# Reading the interface between a minibinder and TnpV

Target, the TnpV protein of Bifidobacterium: MIGIHDFRSLEEYRQWLRMYRLFRDYPIDVIRSKGRERLPRVARHVNGEYYERLVRDWDAVLSDADPDRLRDVALEISQYGADMRQINPFKGIMSEEDRLQVIKDSRDEQRRVLSSAESLV

Starting design, an 89-residue minibinder: SLRRALRIVERLINLFRGGRAFRKRFLEHVLAGVYTFEQARAAVEAGEPVVPDPEFQARIREMFADIREYEEMVRRLERLRRRILRKLA

Here is the predicted structure of the unmutated complex.
């Protein structure tokens, strides 16, 4: 099972978990459509050759007919995947309830790990 | 055991430091040529916008809030780590 230990940082884990829940719980056509709609707004705020290339990568993936391609790129566990998620264009799809649940779940996992360490002291 | 507890605490410290670094690196790229990281942090804490788009400004405020959370958690974990080390001494 993929968890906190599979990531180099907590922020990368939290962003991945949010993306995972998005693709698990929402239709791929909705994700693709919203991504296409919002990508220009993302593009206006990134600077530098690397992030501009990542925007072009999102554009290509969102235009690709293969829905598995979009999911695979969005959930890739790597530095590249983390950077792509950092500038993802999917704001506004996930309900407030679902967003808050992801936050709660990641904090509960964090608390369980800390509590287990404290119990050993 | 205390050594297992130390290992877990040190891993958590690294995860939170990594989260801070990940956010900081991105902000430095977004704000390059306009604000240093420290200037942007000070502006946001004073309630001053650093970008004209209100939605993106809100995202930047959230990123700095995350950085504060990670920094605070590292401080708490460092105190716990010191307690463990004293008990191991």
């Amino acid at each position: 099972m993929i968890g906190i230990h599979d990531f180099r940082s907590l922020e990368e884990y939290r962003q991945w978990l949010r993306m995972y829940r998005l693709f698990r719980d929402y239709p791929i056509d909705v994700i693709r459509s919203k991504g296409r709609e919002r990508l220009p707004r993302v593009a206006r705020h990134v600077n530098g050759e690397y992030y501009e290339r990542l925007v072009r990568d999102w554009d290509a993936v969102l235009s690709d007919a293969d829905p598995d391609r979009l999911r695979d790129v969005a959930l890739e566990i790597s530095q590249y995947g983390a950077d792509m998620r950092q500038i993802n264009p999917f704001k506004g799809i996930m309900s407030e309830e679902d967003r808050l649940q992801v936050i709660k779940d990641s904090r509960d996992e964090q608390r369980r790990v800390l509590s287990s360490a404290e119990s050993l002291v | 055991s205390l050594r297992r507890a130390l290992r877990i605490v040190e891993r958590l410290i690294n995860l939170f430091r990594g989260g801070r670094a990940f956010r900081k690196r991105f902000l430095e790229h977004v704000l390059a040529g306009v604000y240093t990281f420290e200037q942007a942090r000070a502006a946001v804490e004073a309630g001053e916008p650093v970008v004209p788009d209100p939605e993106f400004q809100a995202r930047i405020r959230e990123m700095f809030a995350d950085i504060r959370e990670y920094e605070e958690m590292v401080r708490r974990l460092e105190r716990l780590r010191r307690r463990i080390l004293r008990k191991l001494a």

The site on TnpV is mostly helical. It offers nonpolar surface around Leu10, Tyr51 and Ile87, and along the stretch from Val113 to Val121. Among these sit polar Asn47 and Gln110, acidic Glu11, and basic Arg38, Arg41 and Lys91. The binder meets this site mainly with helices 1 and 3.

All structures and binding outcomes here come from computation, not measurement. Each round mutates the parent, meaning the best design so far, and is judged against it.

## Round 1: H29N

The H29N variant is predicted to bind far more strongly than the parent. On binder helix 1, His29 rests against target Tyr51. Asn29 keeps that contact and adds hydrogen bonds with target Asn47, suggesting that a compact amide suits this loop's exposed backbone. H29N is carried forward.

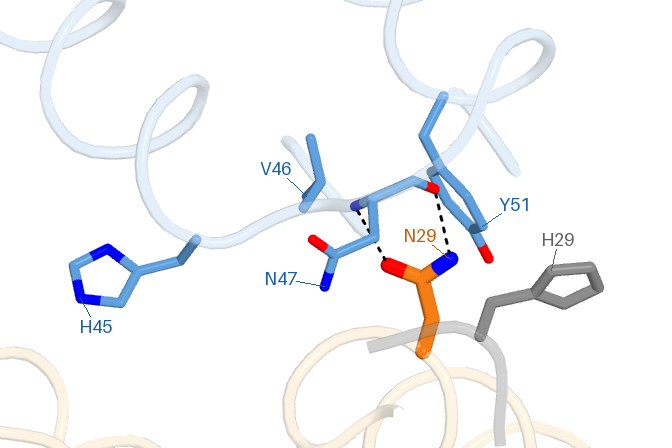
H29N near target His45, Val46, Asn47 and Tyr51, with the old side chain gray, the new one orange and target residues blue. Each close-up shows one of several predicted models, with close polar atoms joined by dashes; the text goes by what most predictions agree on, which may be fewer bonds.

## Round 2: F22D

In this model, F22D appears to weaken binding. The binder's Phe22 lies against target Glu11, Glu12, Ala82 and Gln86, whereas Asp22 only hydrogen-bonds to target Ser9. Losing the ring and placing a negative charge near glutamates are both plausible costs. The parent stays.

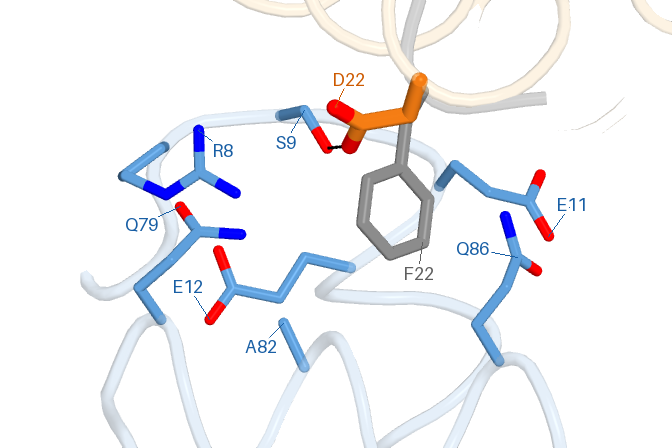
F22D with target Arg8, Ser9, Glu11, Glu12, Gln79, Ala82 and Gln86.

## Round 3: N29H and V30I

Predicted binding with N29H and V30I worsens sharply. Binder His29 gives up the hydrogen bond to the backbone of target Asn47, although neighboring Ile30 bonds to Asn47 through its own backbone. Undoing round 1 could explain the drop, but the mutations' shares are not separated. Neither is kept.

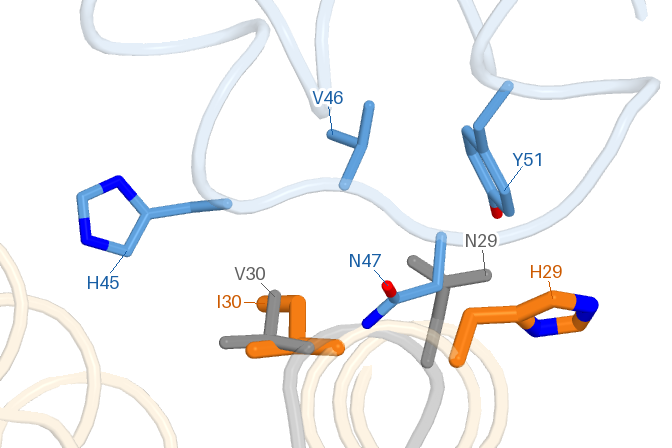
N29H and V30I with target His45, Val46, Asn47 and Tyr51.

## Round 4: N14R

The N14R variant seems, as modelled, to bind about as strongly as the parent. Either side chain at this helix 1 position only grazes target Arg8, so the added charge probably has little to act on. The binder keeps Asn14.

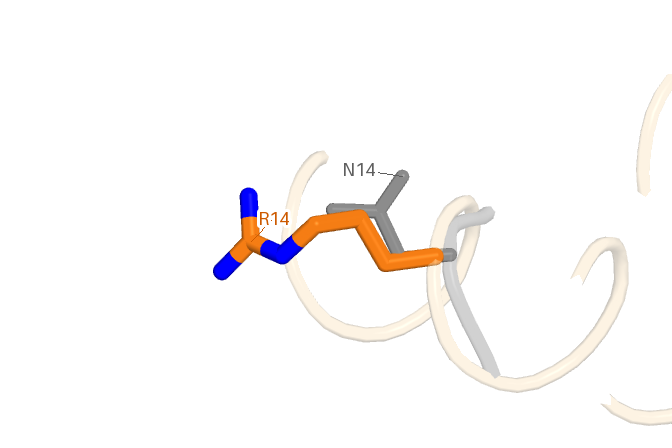
N14R, with no target residue near enough to draw.

## Round 5: G19S and F56L

In this model, G19S with F56L leaves the binder far worse at binding. Binder Ser19 gains hydrogen bonds to target Glu11 and the Leu10 backbone, while Leu56, on helix 3, loses the ring's contact with target His45. The whole binder also shifts. Either mutation could be responsible, and both are dropped.

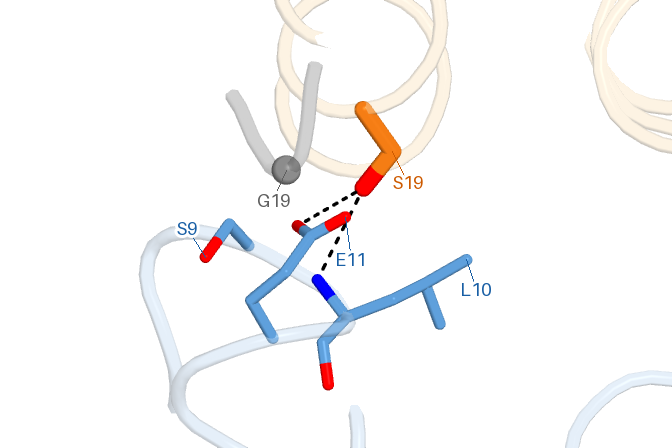
G19S with target Ser9, Leu10 and Glu11.

## Round 6: R25K

Computed binding with R25K holds. In this parent, binder Arg25 has no stable partner, and Lys25 merely brushes target Tyr51 and Asp83. Swapping one positive residue for another at a loosely engaged position apparently matters little. Arg25 remains.

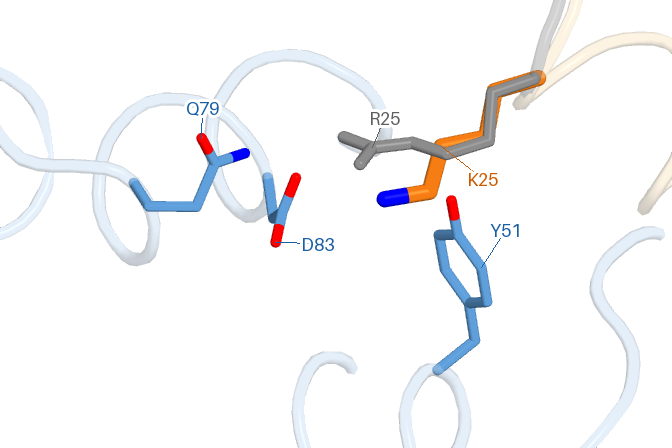
R25K with target Tyr51, Gln79 and Asp83.

## Round 7: R23A

The R23A variant is expected to bind less strongly than the parent. Binder Ala23 still touches target Glu11 but cannot form arginine's salt bridge, and contacts with target Ile4 and Val46 lapse elsewhere. Alanine may simply be too small to support this part of the interface. The parent is unchanged.

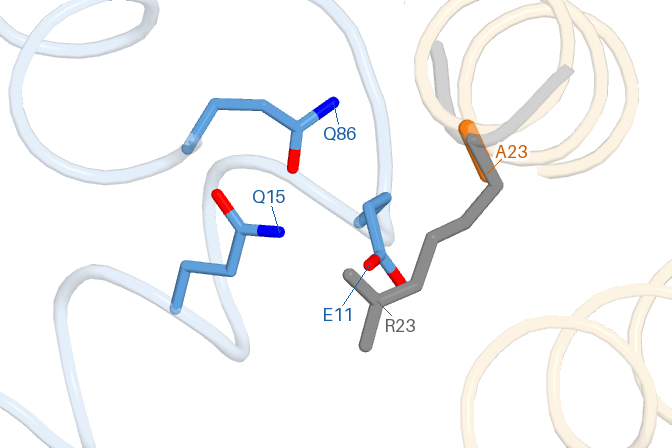
R23A with target Glu11, Gln15 and Gln86.

## Round 8: E69H

In this model, E69H leaves binding no better or worse. On binder helix 3, Glu69 forms salt bridges with target Arg14 and Arg107, whereas His69 just leans on Arg107. Binder Asp66 now pairs with Arg14, which may compensate. Glu69 is retained.

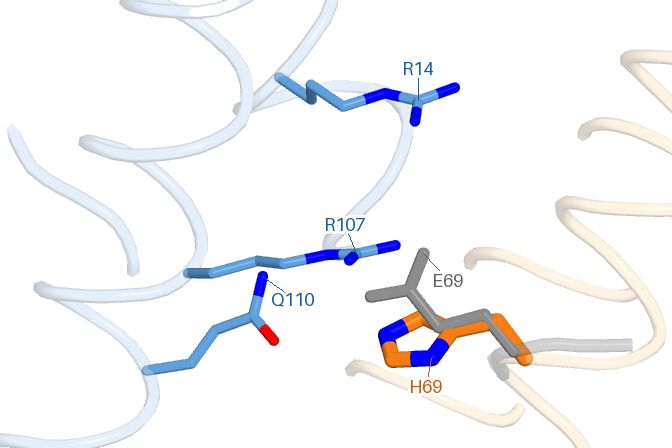
E69H with target Arg14, Arg107 and Gln110.

## Round 9: Y70Q and K87F

Predicted binding with Y70Q and K87F falls steeply. Binder Gln70 still touches target Leu10 and hydrogen-bonds to Glu11, but lacks tyrosine's broad ring. Near the end of helix 3, Phe87 loses lysine's contact with target Val121. Helix 1 also sheds contacts with target Leu114, Ala117 and Leu120. We cannot assign the loss to one mutation, and neither is kept.

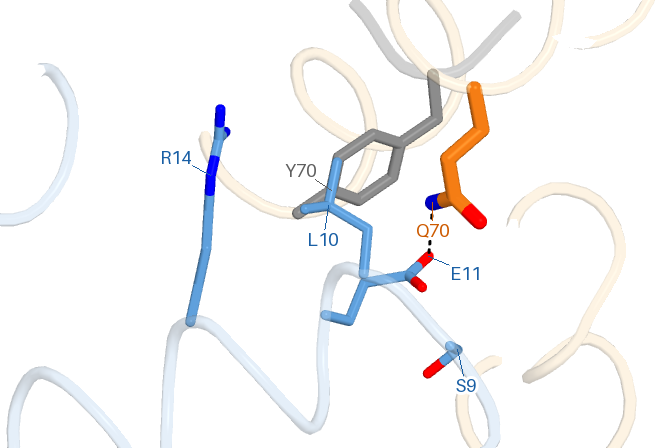
Y70Q with target Ser9, Leu10, Glu11 and Arg14.

## Round 10: E55D

The E55D variant is predicted to bind more weakly than the parent. At the start of binder helix 3, the shorter Asp55 preserves the salt bridges to target Arg38 and Arg41 and adds contact with Lys91. These contacts do not explain the decline. The parent stays.

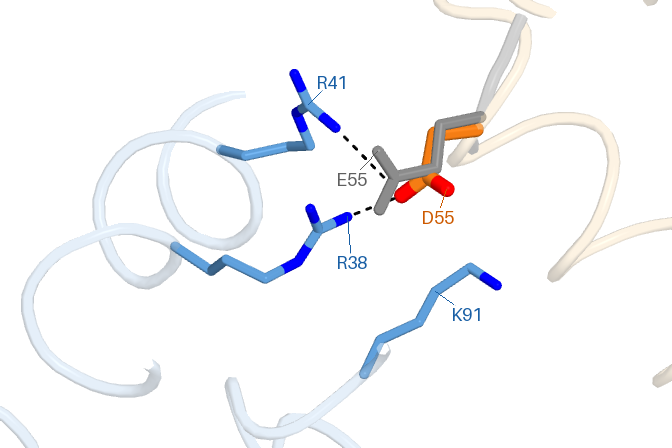
E55D with target Arg38, Arg41 and Lys91.

## Round 11: N29T

In this model, N29T makes binding much worse. Binder Thr29 keeps its backbone hydrogen bond to target Asn47 and its contact with Tyr51, but no longer bonds to Asn47's backbone. Histidine lacks the same bond, which points to the reach and geometry of asparagine's amide. Asn29 stays.

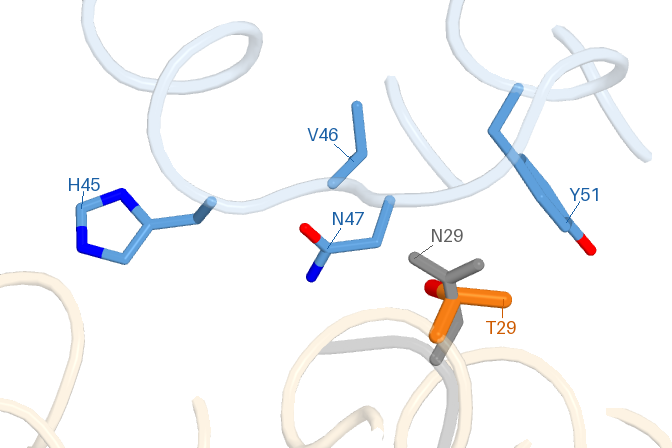
N29T with target His45, Val46, Asn47 and Tyr51.

## Round 12: L12Y and E55D

Computed binding with L12Y and E55D improves. On binder helix 1, Tyr12 keeps leucine's contacts with target Val113 and Leu114 and extends to Ile4 and Gln110. Binder Asp55 again preserves its salt bridges. Since E55D alone sets this same parent back, the gain probably comes from the larger ring covering more of the target. Both mutations are carried forward.

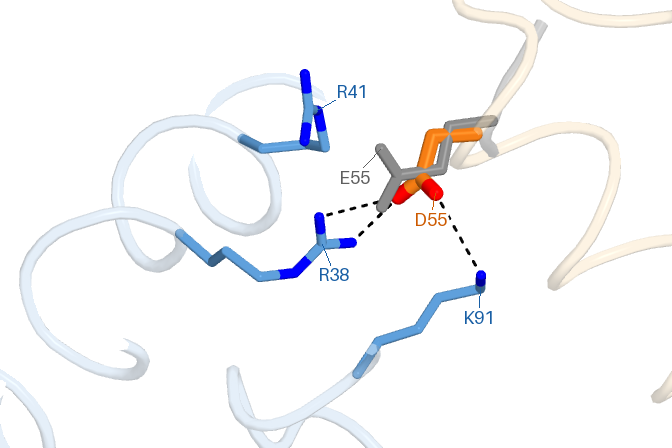
E55D with target Arg38, Arg41 and Lys91.

## Round 13: F16L

The F16L variant is expected to bind far less strongly than the new parent. Binder Leu16 touches target Leu10, just as Phe16 does. Farther along helix 1, Phe26 loses contact with target Val46, but the contacts offer no clear reason for so large a drop. F16L is discarded.

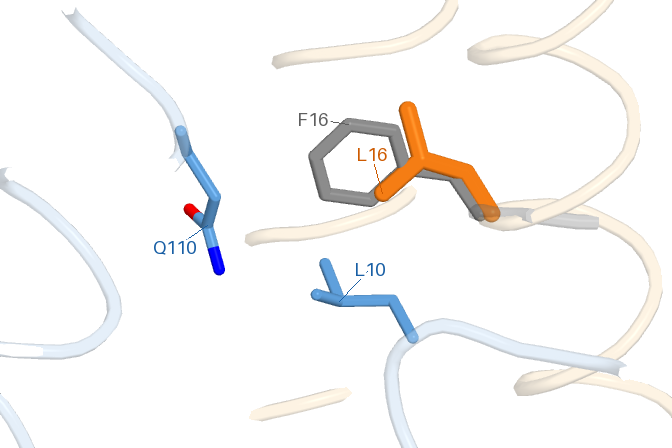
F16L with target Leu10 and Gln110.

## Round 14: F16N

In this model, F16N appears to strengthen binding. Binder Asn16 trades nonpolar contact with target Leu10 for a hydrogen bond to Gln110. Leucine also shrinks this side chain yet fares badly, so the benefit likely lies in pairing one amide with another. F16N joins the parent.

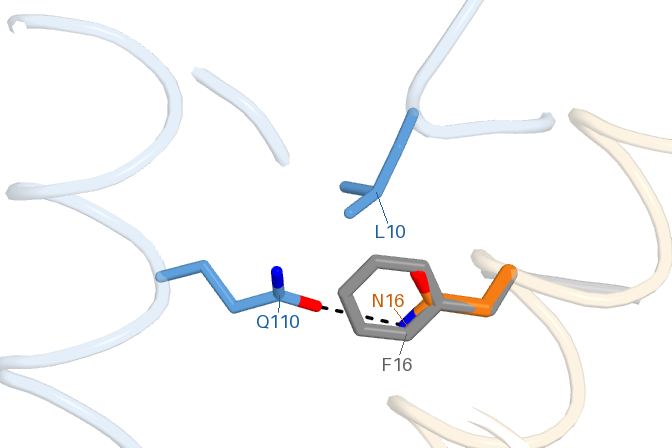
F16N with target Leu10 and Gln110.

## Round 15: R23L and R59E

Predicted binding with R23L and R59E is about level. Binder Leu23 stays against target Glu11, losing the salt bridge but also a likely repulsion from target Arg18. Binder Glu59 exchanges hydrogen bonds to the backbones of target Gln86 and Asn88 for a salt bridge with Lys91. Gains and losses may cancel, and the parent stands.

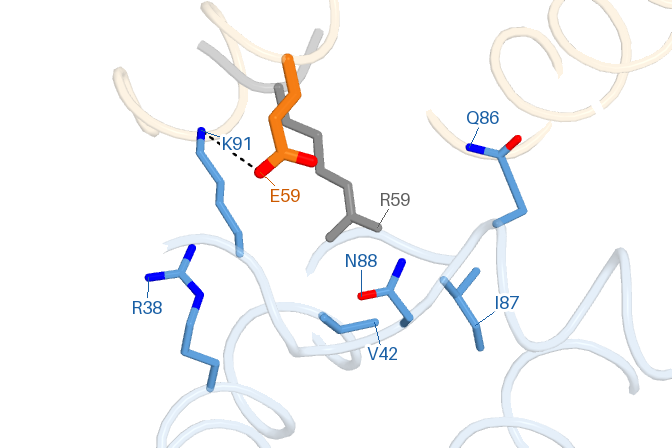
R59E with target Arg38, Val42, Gln86, Ile87, Asn88 and Lys91.

## Round 16: M73L

The M73L variant is predicted to bind much more weakly than the parent. Both side chains on binder helix 3 lie against target Gln110, so that contact does not account for the result. Branched leucine may fit less easily than flexible methionine. Met73 is retained.

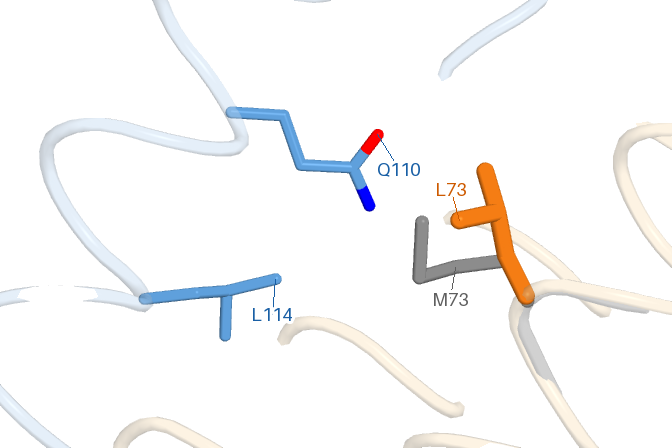
M73L with target Gln110 and Leu114.

## Round 17: V30N

In this model, V30N leaves the binder far worse at binding. Binder Val30 sits against target His45. With Asn30, the complex cannot be modelled reliably, so its contacts are unknown. A polar amide may be a poor substitute for valine's nonpolar surface. The parent stays.

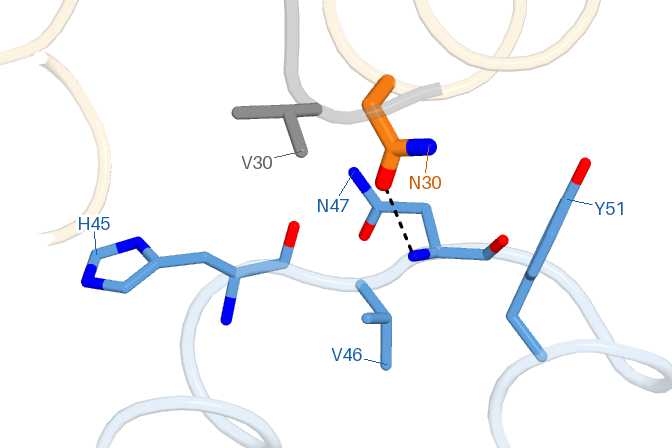
V30N with target His45, Val46, Asn47 and Tyr51.

## What TnpV wants from a binder

The best design is the round 14 variant: SLRRALRIVERYINLNRGGRAFRKRFLENVLAGVYTFEQARAAVEAGEPVVPDPDFQARIREMFADIREYEEMVRRLERLRRRILRKLA

It carries L12Y, F16N, H29N and E55D, has a confidently modelled interface, and is predicted to bind far better than the starting design.

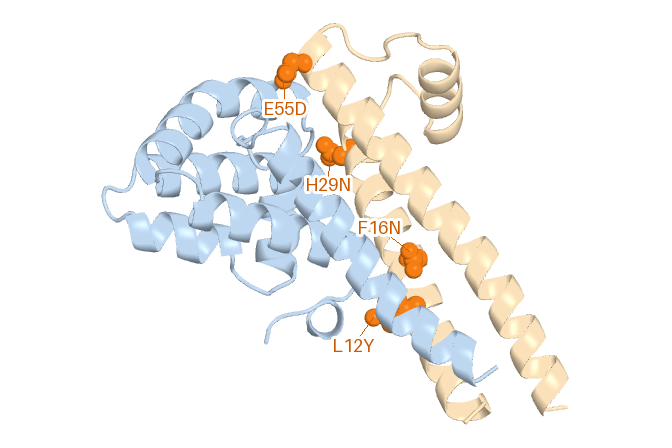
The final complex, with the target pale blue, the binder pale orange and side chains that differ from the start as orange spheres.

On binder helix 1, the predictions favor small amides where hydrogen-bond partners are in reach: Asn29 for target Asn47, and Asn16 for target Gln110. They favor aromatic rings where there is surface to cover, with Tyr12 spanning target Ile4 and Leu114, and Phe22 against target Glu11 and Gln86. Nonpolar Val30 suits target His45.

On binder helix 3, they favor Met73 beside target Gln110. An acid at position 55 pairs with target Arg38 and Arg41, and glutamate does better in the direct comparison, even though the best design carries aspartate.

The predictions argue against histidine or threonine at binder position 29, leucine at 16 or 73, aspartate at 22, alanine at 23 and asparagine at 30. G19S with F56L, and Y70Q with K87F, are disfavored as pairs. Binder positions 14, 25 and 69 tolerate the substitutions tried.